User: How does a small protein grip a site that mixes greasy helical side chains, exposed strand backbone and acidic groups? The target is galacturonan 1,4-alpha-galacturonidase from Hypocreomycetidae, possibly just one domain of it.

Target: MMFSPQLLVGLLNLPSLALASPHASPQSIPDDQRYCHVPASCSHGGDDAPRILAAIKKCNNGGTVVLDKVYRIASPLDLTFLQHIDIVITGEIHFADEDVYYWAENSFKYKFQNQSVFWKLGGEDVNIYGDLGNDKSVIDGHGQAYWEEIRTNKSLFRPMLFAFDGMHGAVMSNLRMRNPPHWFNIIANSSDILISNIHLNATSLNRVVIANSDGWDTIRI

Starting 67-residue minibinder: MKEKTYREVVGDGLLVIEMKDKTMIIKYADISGEEPKPSAMRLKFKSEEDMLEFFKELLELVKEIKQ

Co-folded model of the target and the binder:
Amino acid sequence: MMFSPQLLVGLLNLPSLALASPHASPQSIPDDQRYCHVPASCSHGGDDAPRILAAIKKCNNGGTVVLDKVYRIASPLDLTFLQHIDIVITGEIHFADEDVYYWAENSFKYKFQNQSVFWKLGGEDVNIYGDLGNDKSVIDGHGQAYWEEIRTNKSLFRPMLFAFDGMHGAVMSNLRMRNPPHWFNIIANSSDILISNIHLNATSLNRVVIANSDGWDTIRI
Amino acid sequence: MKEKTYREVVGDGLLVIEMKDKTMIIKYADISGEEPKPSAMRLKFKSEEDMLEFFKELLELVKEIKQ
């Protein structure tokens, strides 16, 4: 049975009496959901990580963070404190690539396989989703700069997009991810994770061979 | 009874559907502006059979509209 989400939104616009039936008792209710928007960065050299972190802290424990603009992430985000939070990515997330050695040194490191990540995600009841119907809804790792640099420095740490670390109960869905510098996720000490409808694309702009930019997977624990 | 939540961006808003036992809560919030415009509805069903019949009837209505 194919079921359109737009149909369900349409129900909210109908009078409750029109939905009354022997099968259901409809009732309009208030929605006290807390929403946290993050201002746009208009500066090429800016770092939106502190403002994103502040919004996540504000909406932690029941709220929704809306990332609907073009953001530049130039410092690591340790998000292992999450509790009952939605993070919606309808805008663009760009990991800064002007200094790949900054990230090689300052990204979060994992002992097995000597790997690193841009984002560390953990906590309880966390839902991260975007909009695959909107080509501006994207997480971009800017892998090209790393793929060029490893040609001369093979020991360079290349961050993956994220790790789930101590995550219990999460859904990550409907996300477009592109150009991860390296193999794009780690799951450590986590349970009850659903990952679905992830569109991954890795393309070298200079015909450099893309190394270890593998796809995505669905993990059930 | 299963508890499930469905989340999707629909148009300029966020759709959240919560299912628990025989109750469905449909939430939608237009987030295109700085002032979100939320709305929500609770649907209580007498039984699982009634829930299936409700959505079957709703699907038939949608088929008529799409013609």

Expert: It has to shield nonpolar surfaces from water while finding partners for any polar groups it buries. All structures and binding outcomes here are computer predictions, not measurements. Edits are to the binder, and each design is compared with the running best, initially the starting sequence.

User: Is L14→V/M41→V/K44→T favourable for binding?

Expert: Neutral, by prediction, so the edits are not kept. Binder V14 retains target V88 and adds Y129, while the shorter V41 retains target L12 but loses L19. Binder T44 still pairs with target S25, through backbone atoms that both lysine and threonine supply.

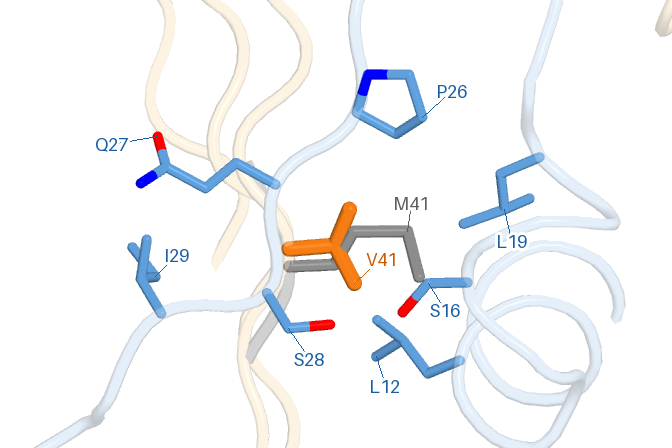
M41→V near target L12 and L19, with the old side chain gray, the new one orange and target residues blue. The close-ups each come from a single predicted structure, whose polar contacts are dashed; only those that persist from model to model count as bonds in the text.

User: How does K46→D/E57→Q change affinity?

Expert: The prediction is that it falls, with no reliable placement of the binder. Binder loop residue K46 hydrogen-bonds to the backbone of target P22, and helix residue E57 to target H23. Changing their charges may disturb those bonds.

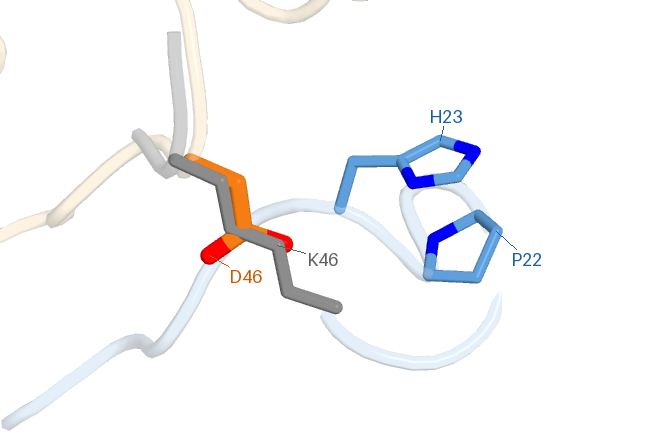
K46→D beside target P22 and H23.

User: Tell me if I26→V/A29→Y/A40→V compromises binding.

Expert: Yes, severely in the model, which finds no convincing complex. Binder I26 rests on target L12, A29 on target Y35, and A40 pairs backbones with target I29. Enlarging both alanines may crowd the interface.

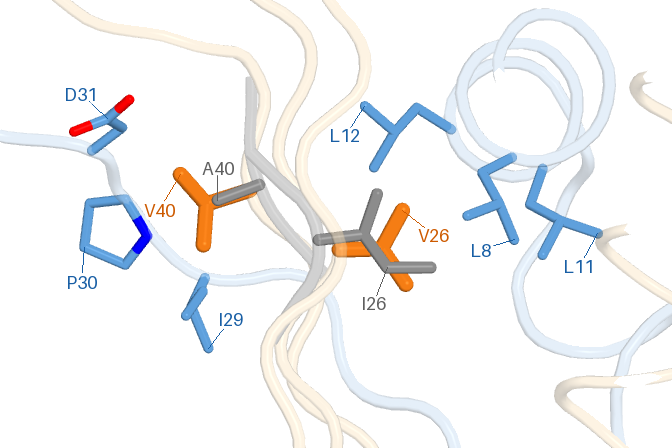
A40→V and I26→V overlaid on the earlier pose, near target L12 and I29.

User: Good or bad for binding: Y28→R/S39→L/E53→Q?

Expert: Predicted bad, with an uncertain pose. Binder Y28 lies against V9 and L12 on the target's helix, a greasy surface that arginine probably suits poorly. Binder S39 only grazes the target, but E53 touches target H23, so the cause could be shared.

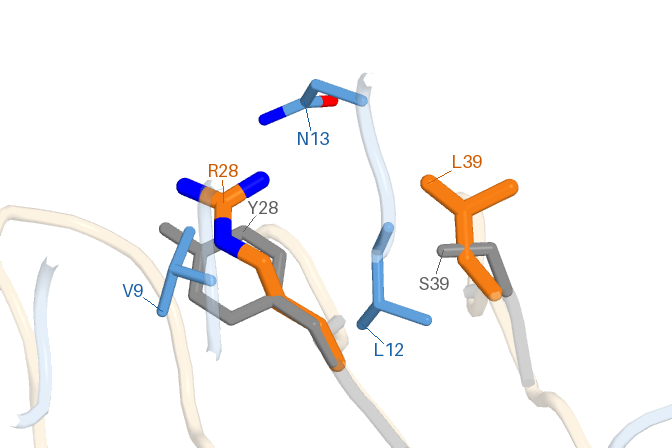
Y28→R and S39→L near target V9, L12 and N13.

User: Would L14→D/I25→F/A29→R favour binding?

Expert: No, it is computed to be strongly unfavourable, with no dependable pose. Binder L14 covers target V88 and A29 meets target Y35; charges at these nonpolar contacts may be costly to strip of water. Binder I25 merely brushes target I29.

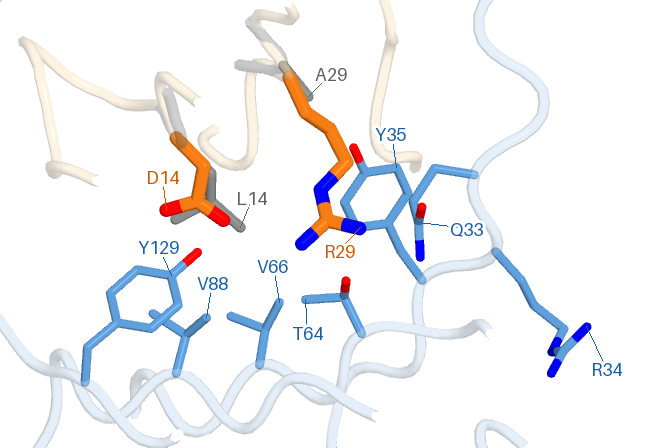
L14→D and A29→R overlaid on the earlier pose, near target Y35 and V88.

User: What does L15→P/A40→P/F55→T do to affinity?

Expert: Predicted affinity drops sharply, and the placement is unresolved. Proline lacks a backbone NH, so it could disrupt both the binder strand carrying L15 and the pairing of A40 with target I29. The edits also remove the leucine touching target P5 and V9 and the ring touching target F3.

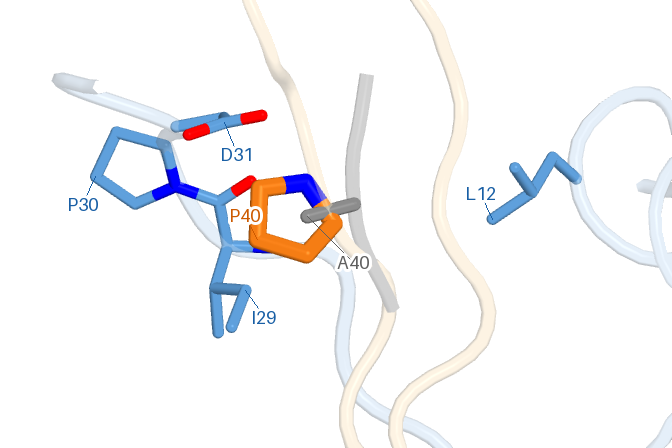
A40→P overlaid on the earlier pose, beside target I29.

User: Does E8→L/R42→I/E53→N compromise binding?

Expert: Yes, binding is expected to weaken, and no pose is trustworthy. Binder R42 pairs backbones with target Q27, makes a further hydrogen bond to it and leans on target I29. Isoleucine has no polar side chain to offer, though binder E8 and E53, at target P5 and H23, also change.

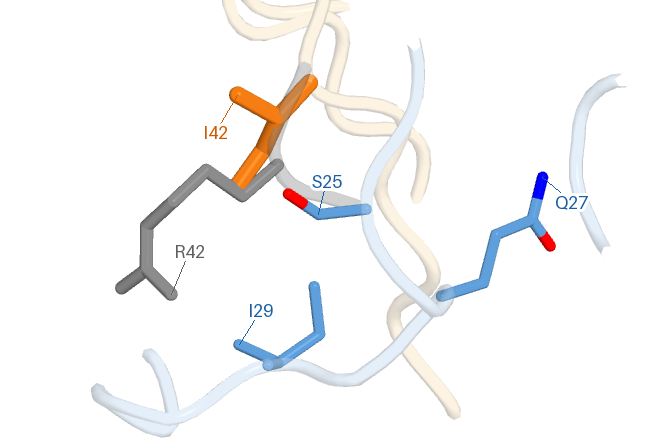
R42→I beside target Q27 and I29.

User: Is I26→V/P36→A/M41→T good or bad for binding?

Expert: Good, by prediction, and this becomes the running best. Binder V26 and A36 keep the contacts with target L12 and Y35, while T41 gives up methionine's packing and only skims the target. Binder M24 now reaches target L12, I25 meets target I29, and E34 bonds through backbone to target H37, although V10 loses target V9 and L58 loses target L7. Smaller side chains may let the surfaces settle together.

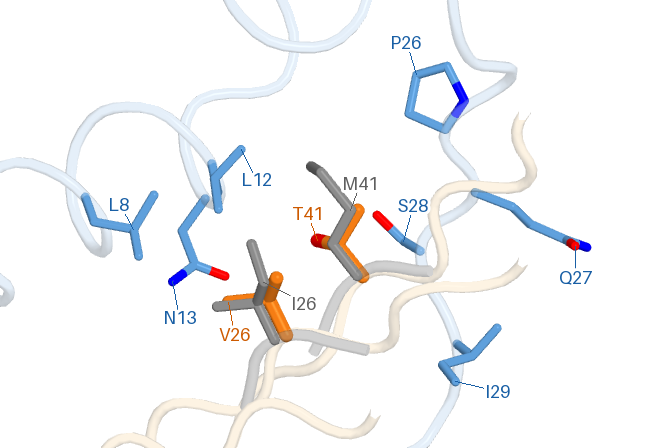
M41→T and I26→V near target L12, N13 and P26.

User: Is K27→L/R42→E/K44→A a favourable change?

Expert: No, the forecast is far poorer binding, without a credible pose. Three positive charges disappear: binder K27 near target D31, and R42 and K44 along target Q27 and S25. Glutamate and alanine also favour strands less, which might loosen the pairing.

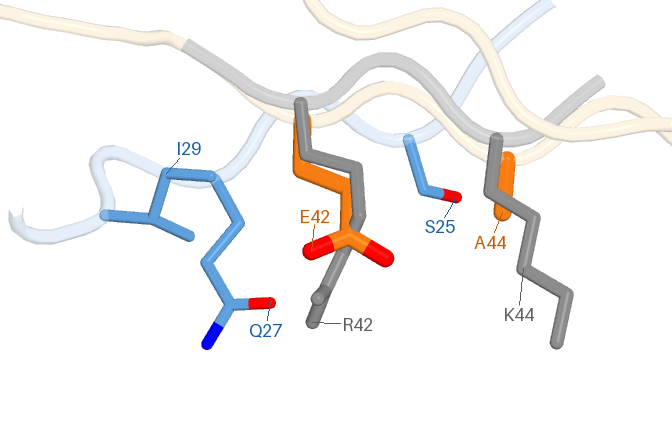
R42→E and K44→A overlaid on the earlier pose, along target S25, Q27 and I29.

User: How is affinity affected by A36→V/K44→Q/F45→Q?

Expert: It is predicted to fall steeply, leaving the pose in doubt. Binder F45 lies on target H23 and A24, and glutamine may be a poor substitute for its ring. The changes at binder 36 and 44, facing target Y35 and S25, could also contribute.

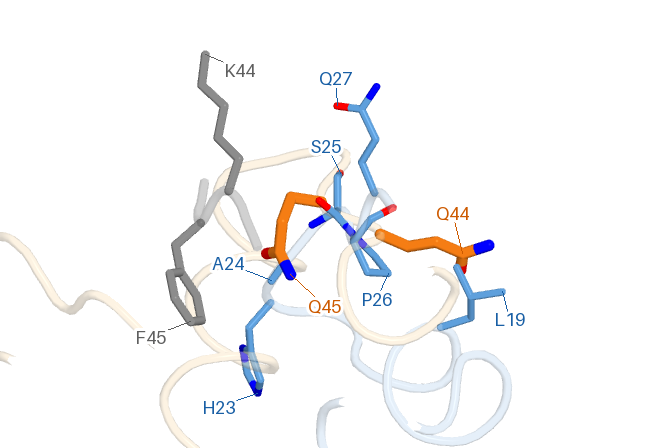
K44→Q and F45→Q overlaid on the earlier pose, near target H23, A24 and S25.

User: Tell me whether Y28→H/R42→Y compromises binding.

Expert: Yes, heavily in the prediction, with no secure placement. Histidine offers less nonpolar surface to target V9, and a rigid tyrosine may not reproduce arginine's reach to target Q27 and I29.

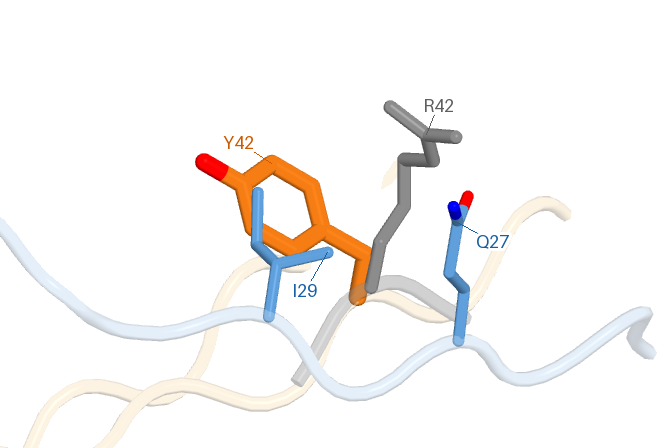
R42→Y beside target Q27 and I29.

User: Good or bad: Y6→F/V9→N/F45→K?

Expert: Very bad, according to the model, which settles on no pose. Binder Y6 hardly meets the target, but V9 nestles against target T90, Y129 and D131, and F45 against target H23 and A24. Making both packing residues polar is the likelier cause.

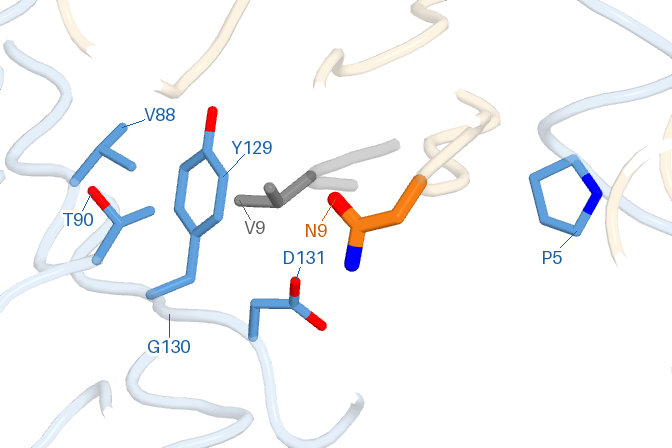
V9→N overlaid on the earlier pose, near target T90, Y129 and D131.

User: Does V16→K/F54→L favour binding?

Expert: Yes, it is predicted favourable and becomes the running best. Binder V16 has no stable contact, whereas lysine, on the same strand position, reaches target D86 for a salt bridge and hydrogen-bonds to target Q33 and T64. In the binder's helix, L54 keeps target H23 but loses L12 and S21. The new polar bonds plausibly outweigh that loss, though neither edit is tested alone.

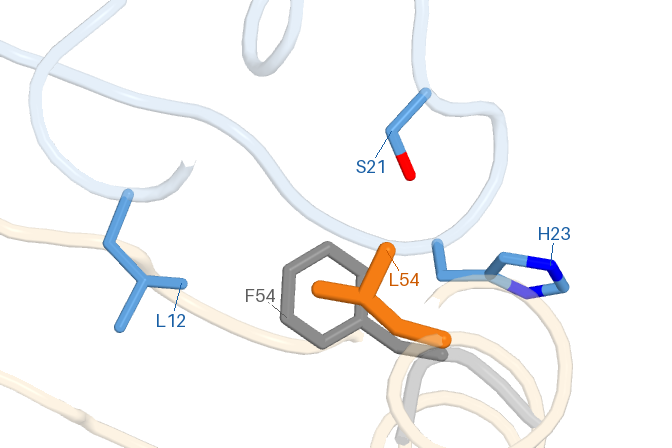
F54→L near target L12, S21 and H23.

User: How does K27→E/Y28→W/K44→L change affinity?

Expert: Computed affinity goes down, and the binder shifts. Its E27 leaves target D31, possibly repelled, for I29 and Y35. Binder W28 reaches target M2, F3, S4 and L7, while L44 pairs with target S21 instead of S25. The bonds from binder A40 to target I29 and K16 to target Q33 vanish, suggesting that new packing cannot make up for slipped strands.

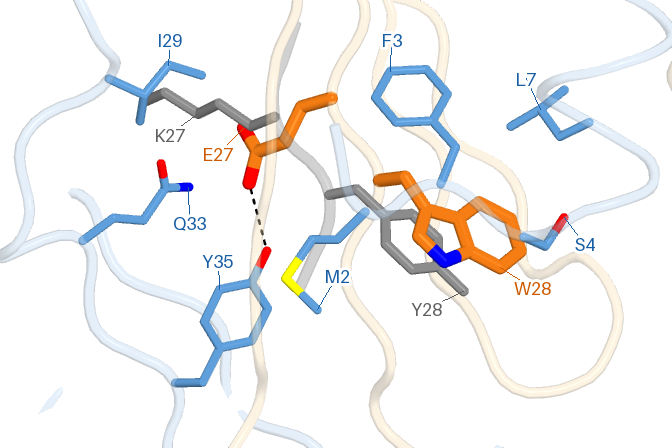
Y28→W and K27→E near target F3, L7, I29 and Y35.

User: Tell me if K27→R/L43→F/K46→D compromises binding.

Expert: It doesn't; predicted binding is much stronger, making this the running best. Binder R27 turns a simple contact with target D31 into a salt bridge and also touches target Q33. Binder F43 keeps target A24 and P26, and its larger ring extends to target L12. Binder 46 barely meets target H23 before or after, so charge pairing and fuller packing are the likelier explanations.

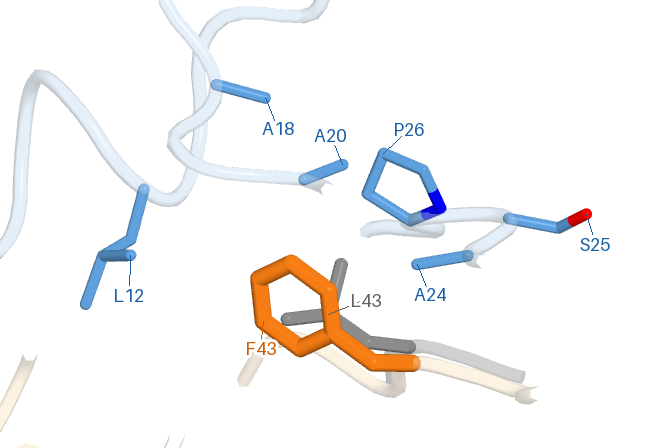
L43→F among target L12, A24 and P26.

User: Good or bad for binding: K16→V/R27→K/F43→L?

Expert: Bad, the model predicts. These reversions remove the salt bridges to target D86 and D31, and binder 43 touches target L17 instead of L12. That supports the three replaced residues as a group without ranking them.

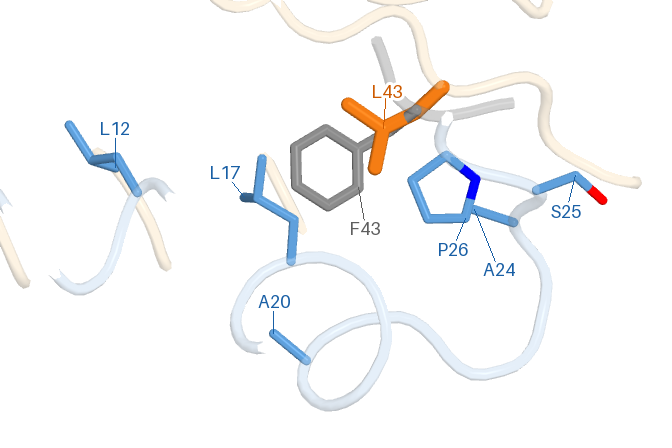
F43→L near target L12, L17, A24 and P26.

User: Is K44→T/K56→R/E57→Q favourable?

Expert: Neither favourable nor harmful in the prediction, so the running best stands. Binder T44 preserves the pairing with target S25, position 56 stays clear of the target, and Q57 gains a hydrogen bond to the backbone of target A20 without evident benefit. Both K46→D and E57→Q are thus tolerated here, so their earlier joint loss may depend on context.

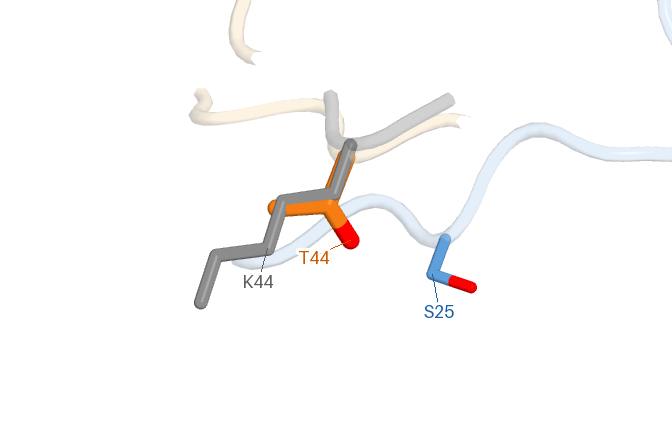
K44→T beside target S25.

User: Which design is best overall, and what does this target want?

Expert: The best carries V16→K/I26→V/K27→R/P36→A/M41→T/F54→L/L43→F/K46→D. It has a confidently modelled interface and is predicted to bind far better than the start.

Final sequence: MKEKTYREVVGDGLLKIEMKDKTMIVRYADISGEEAKPSATRFKFDSEEDMLELFKELLELVKEIKQ

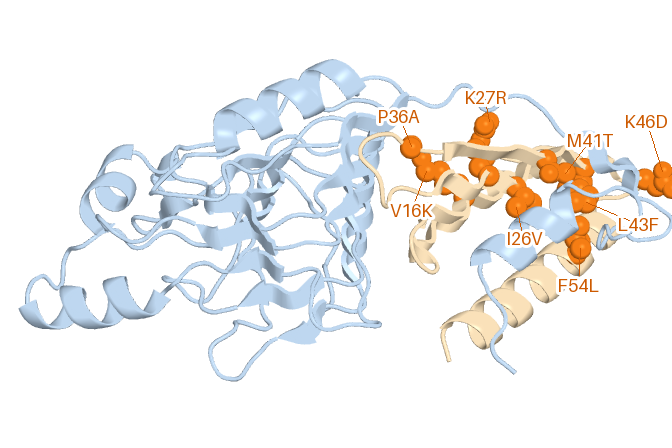
The final complex, with the target pale blue, the binder pale orange and side chains that differ from the start as orange spheres.

The predictions favour a binder strand whose positions 40, 42 and 44 pair with the backbone of target I29, Q27 and S25. Arginine suits 42, while 44 accepts lysine or threonine. They also favour long, positive side chains facing the target's aspartates: binder R7 and K16 at D86, and R27 at D31.

Nonpolar packing completes the interface, with binder V9 on target Y129, L14 on V88, V26 and F43 on L12, Y28 on P5 and V9, F45 on A24, and L61 and I65 on F3 and L8. Small residues suit binder 29, 36, 40 and 41.

The predictions argue against prolines in the strands, bulk at 29 and 40, acid at 27, replacing R42, and polar substitutes at 9, 14, 28 and 45. These cautions are inferences, since every design changes several positions at once.